Design review of a minibinder against 40S ribosomal protein S12

The target is 40S ribosomal protein S12 from Dikarya, a component of the small ribosomal subunit. Its sequence is: MSDGEEPTNTEVAAAEEVEVSEDATAPSGGSMSVLDALKGVLKIALIHDGLARGLREASKALDRRQAHMCVLNEACEEEAYKKLVVALCGEHKIPLIKVPDGKQLGEWAGLCQIDREGNARKVVNCSCVVVKDWGEESQERSVLLNYFQTEQ

The site is mostly helical. Target residues L55, A80, Y81, L84, A87 and L88 offer nonpolar surface, alongside polar and charged residues including R56, S59, D63, E78, K83, E91 and H92.

The binder has 70 residues and meets the site mainly through its N-terminal loop, its second and third helices and the loop between them. It starts as: QDSYLMSEAEEDQLEPEEYEETIAEIRRNIRFVQRMKSTDPRIRRYIEDFIRALRRILRRFIRKYRRKLQ

Modelled complex:
């Protein structure tokens, strides 16, 4: 006498409308953190050598239309560079996410060394990262793609 | 890489080899940006502004490097 299968619970993340964005170009609209999804996407792309990291590599990928998406450090003090990146993304219709912390972006993009305690050492400040190759499919990628479609 | 977009306190901590690598990277960036082919006048203006910024940064790193060699 066997009564079938145990159900697997999948909880829907609470969808709260959060209206606040510190940066003018990165509104938060979903319940799952866009930044958490971004971190996962960058990690997978890094493993597959799919990132262009830093001013030259990222600008080159944008100019050559090799980019699937772009991540810009809003705290970058070089306004001329930020304006250039935004304009290139607009010209090529490349989705753009702005993040507030260049050291955090550098860490997510692998521009660091990890010590014994799991702490990042020698983290390089990163102004821009471009995803040229997503690598494998992931939940994080799906979240980002949905975000780009929802935040017109 | 963006090794040259750090705080000035971090810039002062660089070893001589790191200055040399950073200076070379800035020069490579200048060459790349000079070769960008966009015809959009707004993008070309941003390119010119960025080259100017890179040259300013390059001069700063060269000055700091020379000071370290004293």
């Amino acid at each position: 006498m066997s009564d079938g299968e145990e159900p697997t619970n999948t909880e829907v993340a609470a969808a709260e409308e959060v209206e606040v964005s510190e940066d003018a170009t990165a509104p938060s609209g979903g319940s799952m953190s866009v930044l958490d999804a971004l971190k996962g996407v960058l990690k997978i792309a890094l493993i597959h050598d799919g990132l262009a990291r830093g001013l030259r590599e990222a600008s080159k990928a944008l100019d050559r239309r090799q980019a699937h998406m772009c991540v810009l450090n809003e705290a970058c003090e070089e306004e001329a560079y930020k304006k250039l990146v935004v304009a290139l993304c607009g010209e090529h219709k490349i989705p753009l996410i702005k993040v507030p912390d260049g050291k955090q972006l550098g860490e997510w993009a692998g521009l660091c060394q990890i010590d014994r305690e799991g702490n990042a050492r020698k983290v390089v400040n990163c102004s821009c990262v471009v995803v040229k190759d997503w690598g494998e499919e992931s939940q994080e990628r799906s979240v980002l793609l949905n975000y780009f479609q929802t935040e017109q | 890489q963006d090794s040259y977009l750090m705080s000035e306190a971090e810039e002062d901590q660089l070893e001589p080899e790191e200055y040399e690598e950073t200076i070379a990277e800035i020069r490579r960036n200048i060459r790349f940006v000079q070769r960008m082919k966009s015809t959009d006048p707004r993008i070309r203006r941003y390119i010119e502004d960025f080259i100017r910024a890179l040259r300013r940064i390059l001069r700063r790193f060269i000055r700091k490097y020379r000071r370290k060699l004293q």

All structures and binding changes here are computed, and none is confirmed by measurement. Each step mutates the parent sequence, meaning the best design so far.

Step 1 changes Y to D at position 46, in the third helix, and binding is expected to increase. The tyrosine lies against target K83, L84 and A87. The aspartate keeps L84 and forms a salt bridge with K83, while binder F50 gains target A80 and L84. Either charge pairing or the loss of a bulky ring could account for the gain. D46 enters the parent sequence.

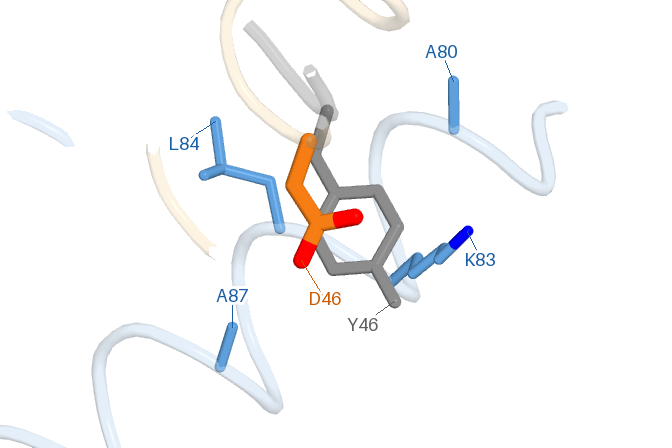
Y to D at position 46 near target K83, L84 and A87, with the old side chain gray, the new one orange and target residues blue. The close-ups each come from a single predicted structure, whose polar contacts are dashed; the text counts only contacts that most of the models share.

Step 2 changes F to Y at position 32, in the second helix, and predicted binding strength is about level with the parent sequence. The added hydroxyl hydrogen-bonds to target D63, but contact with S59 goes, perhaps an even trade. F32 stays for this step.

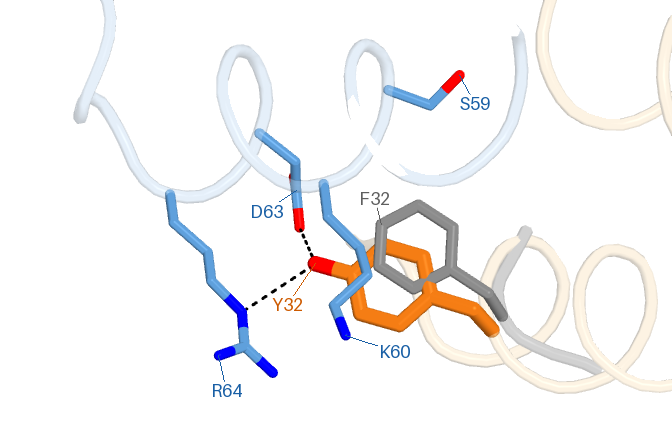
F to Y at position 32 with target S59, K60 and D63.

With Q to V at position 1 in step 3, the binder is modelled to bind about as tightly. Both side chains touch target L111, and other contacts shift without net benefit. The mutation is not kept.

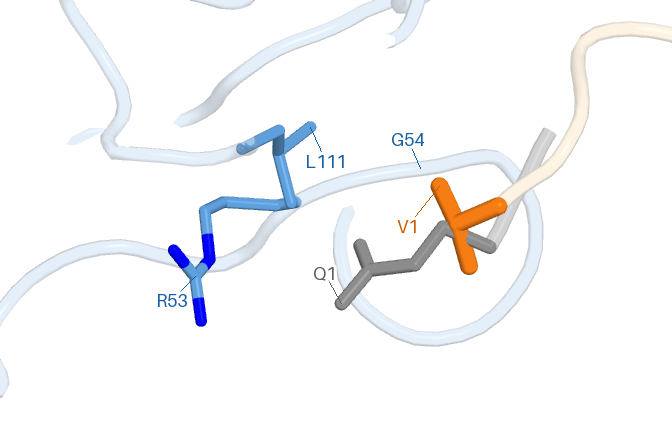
Q to V at position 1 with target R53, G54 and L111.

Step 4 changes D to L at position 46, and binding is expected to stay roughly level. Leucine rests against target K83 and L84 without a salt bridge, so the charge looks dispensable. The benefit in step 1 may come largely from removing the tyrosine. D46 remains.

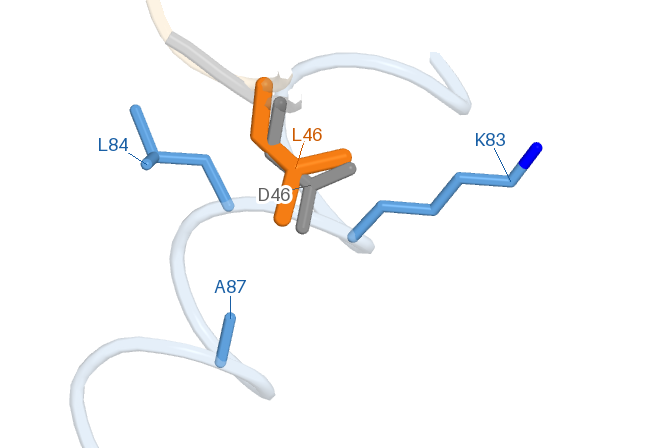
D to L at position 46 with target K83, L84 and A87.

Step 5 changes L to V at position 5, in the N-terminal loop, and predicted binding is far weaker. The backbone hydrogen bond to target N125 survives, but the side chain exchanges target L55 and E78 for C76. Valine, shorter and branched near the backbone, probably lacks the reach needed here. L5 stays.

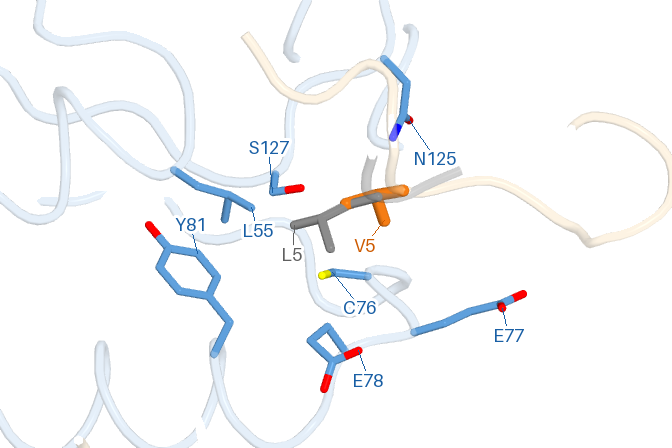
L to V at position 5 with target L55, C76, E78 and N125.

Step 6 combines D to S at position 2, E to Q at position 25 and I to R at position 43, and the binder is modelled to bind much less tightly. Binder D2 had hydrogen-bonded to target L55 and S127, and binder E25 had paired with target R56; neither replacement holds a lasting contact. The new arginine forms salt bridges with target D63 and E91, evidently without compensating. The loss cannot be assigned to one mutation, and all are dropped.

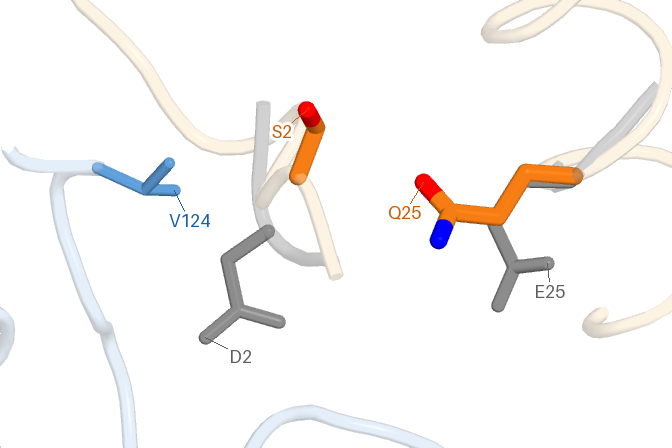
D to S at position 2 and E to Q at position 25, with target V124 and the old binder laid onto the new pose.

Step 7 changes A to K at position 53, in the third helix, and binding is expected to fall sharply. The alanine sits against target E78, so lysine might seem a natural partner, yet the variant cannot be placed reliably on the target. There may be too little room for a long side chain. A53 stays.

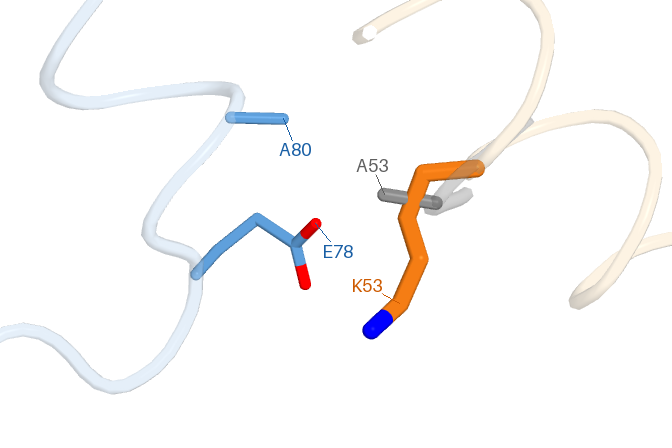
A to K at position 53 with target E78 and A80.

Step 8 changes D to M at position 49, also in the third helix, and predicted binding strength is lower. The aspartate only grazes target A80 and K83, the methionine grazes A80, and binder A53 loses target E78. A nearby negative charge may suit K83, but such faint contacts do not settle the cause. D49 stays.

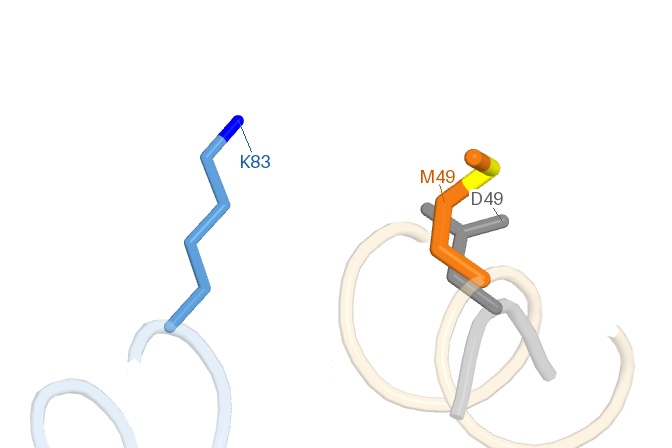
D to M at position 49 with target K83.

With D to G at position 2, Y to W at position 4 and E to Y at position 25 in step 9, the binder is modelled to bind far less tightly. No dependable pose emerges. The mutations remove the side chain of binder D2, enlarge the ring beside target L55 and remove the charge paired with target R56. Any of these could contribute, and none is kept.

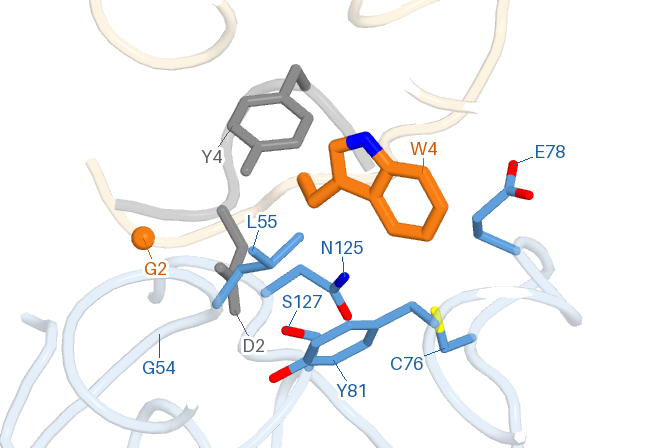
D to G at position 2 and Y to W at position 4 near target G54, L55 and S127, with the variant laid onto the earlier design's pose.

Step 10 combines E to D at position 25, N to R at position 29 and D to G at position 49, and binding is expected to drop steeply. The variant's placement is uncertain, so only general chemistry applies. A shorter acid may not reach target R56, an arginine replacing the asparagine beside R56 may repel it, and glycine can destabilize a helix. The parent sequence is unchanged.

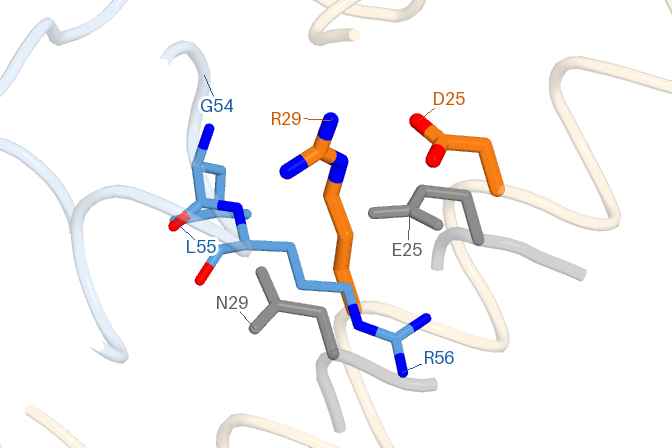
N to R at position 29 and E to D at position 25 with target G54, L55 and R56.

Step 11 combines E to S at position 15, T to N at position 22 and F to Q at position 32, and predicted binding strength is higher. Positions 15 and 22 have no persistent target contact before or after. The glutamine gives up the ring's contact with target D63, hydrogen-bonds to S59 and lies along R56 and K60. An amide plausibly suits this polar patch, though its effect is not isolated. All three mutations are carried forward.

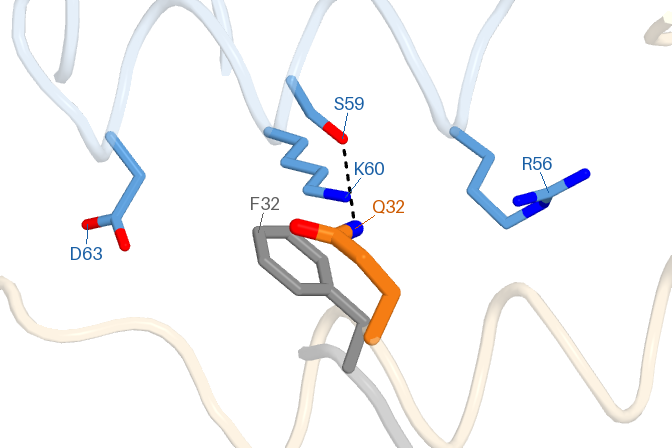
F to Q at position 32 with target R56, S59, K60 and D63.

With F to N at position 50 in step 12, the binder is modelled to bind much more weakly. The ring, on the third helix, covers target E78, A80, Y81 and L84. Asparagine keeps L84 and hydrogen-bonds to the A80 backbone, while binder Y4 and L5 lose target L55. A small polar group probably cannot replace the nonpolar cover. F50 stays.

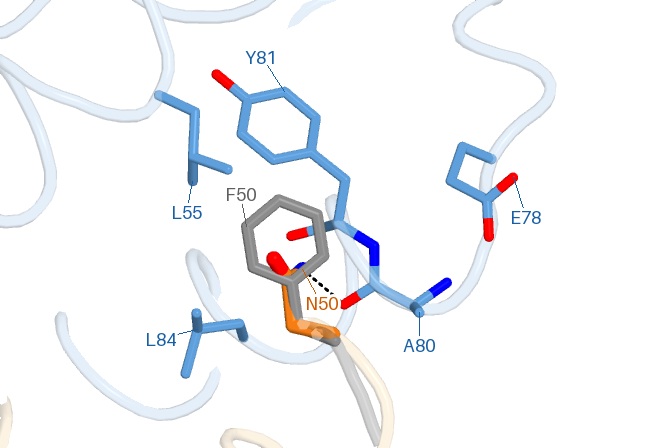
F to N at position 50 with target E78, A80, Y81 and L84.

Step 13 combines R to N at position 28, Q to H at position 32 and D to N at position 46, and binding is expected to decrease. N28 removes a positive charge beside target R56, H32 keeps the hydrogen bond to target S59, and N46 still touches target K83 and L84. Binder M36 loses target S59, and binder S38 loses its hydrogen bond to target E91. The contacts point to no single cause, and the set is discarded.

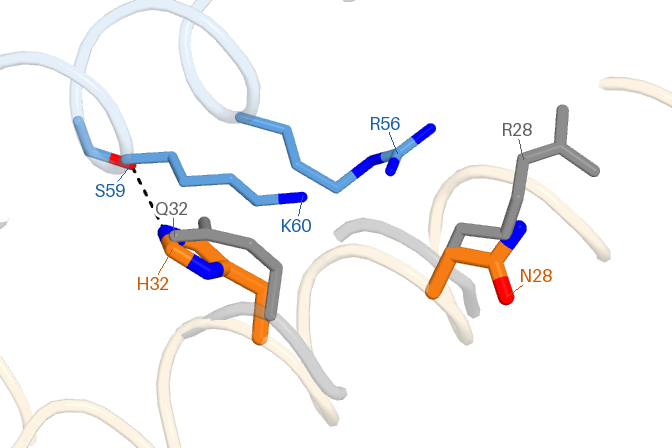
Q to H at position 32 and R to N at position 28 with target R56, S59 and K60.

Step 14 changes L to M at position 5, and predicted binding strength is about the same. Methionine reaches target L55 and E78 as leucine does, supporting the idea that valine is too short. L5 is retained.

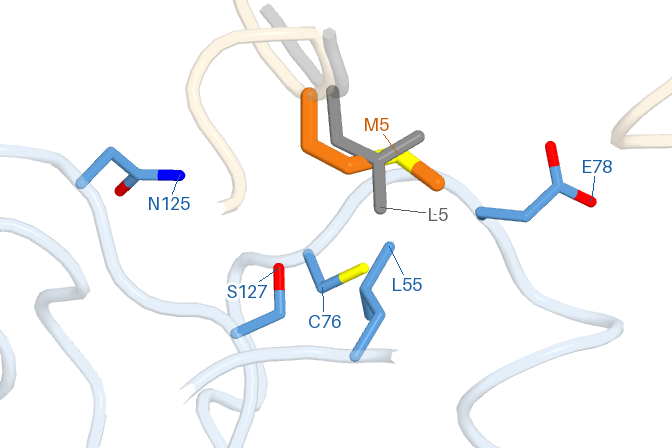
L to M at position 5 with target L55, E78 and N125.

With D to Y at position 40 in step 15, the binder is modelled to bind more tightly. The aspartate, in the loop between the second and third helices, only brushes target E91, a like charge. Tyrosine lies against target L88, E91 and H92 and hydrogen-bonds to D63 and H92. Its ring and hydroxyl likely suit this mix of nonpolar and polar surface. Binder D2 also switches a hydrogen-bond partner from target S127 to Y81. Y40 joins the parent sequence.

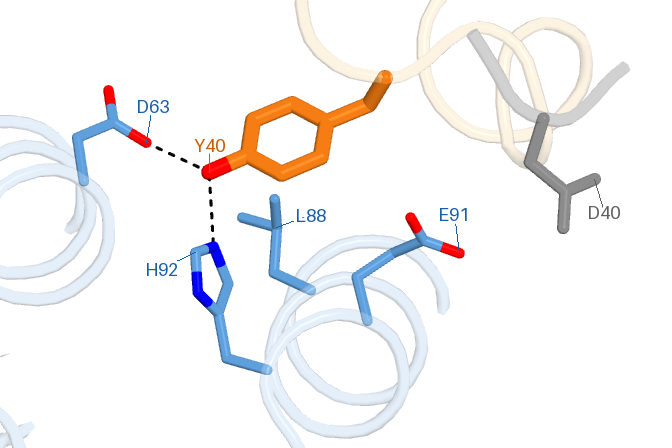
D to Y at position 40 with target D63, L88, E91 and H92, the old binder laid onto the new pose.

Step 16 changes F to L at position 50, and binding is expected to hold about level. Leucine loses target L55 but still covers A80, Y81 and L84. Set beside the asparagine result, this suggests that nonpolar bulk matters more than aromaticity. F50 remains.

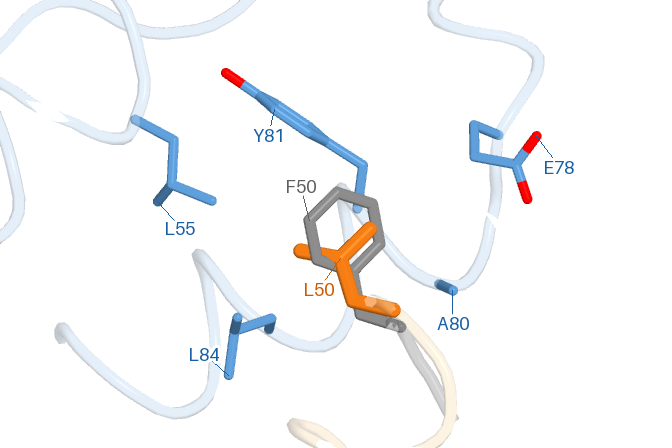
F to L at position 50 with target L55, A80, Y81 and L84.

Step 17 changes E to D at position 10, in the first helix, and predicted binding strength is essentially unchanged. The glutamate makes only glancing contact with target K103, so there is probably little to lose when the aspartate falls away. E10 stays.

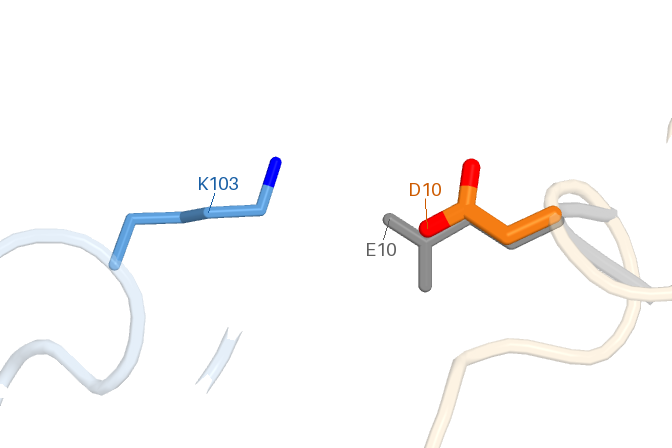
E to D at position 10 with target K103.

The best design is the one from step 15, predicted to bind far better than the start and modelled with a confident interface. It carries S15, N22, Q32, Y40 and D46: QDSYLMSEAEEDQLSPEEYEENIAEIRRNIRQVQRMKSTYPRIRRDIEDFIRALRRILRRFIRKYRRKLQ

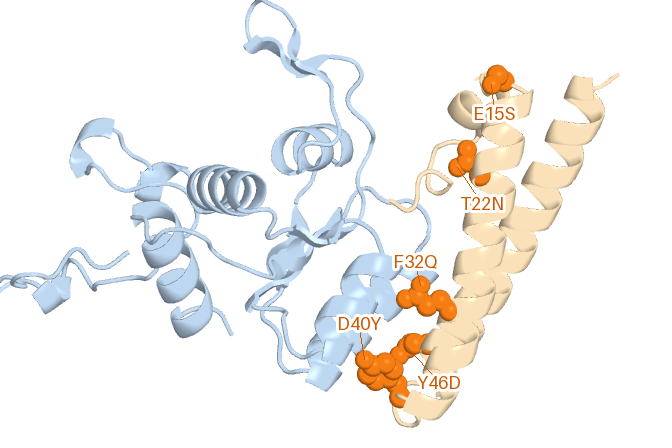
The final complex, with the target pale blue, the binder pale orange and side chains that differ from the start as orange spheres.

The predictions favor nonpolar bulk at two binder positions: phenylalanine or leucine at 50, over target A80, Y81 and L84, and leucine or methionine at 5, beside target E78. They favor tyrosine at 40, reaching target D63, L88 and H92, and aspartate or leucine over tyrosine at 46. Glutamine at 32 fits target S59, although its gain comes with companion mutations. Binder M36 and I43 add nonpolar contact around target L88, and binder R42 and R56 pair with target E91 and E78, respectively, but none of these is tested alone.

The predictions disfavor valine at binder position 5, methionine at 49, asparagine at 50 and lysine in place of the small alanine at 53. Binder D2 and E25 are worth keeping as a precaution, since every combination that replaces either fares far worse. An added hydrogen bond or salt bridge does not by itself promise a predicted gain, particularly when it costs nonpolar contact.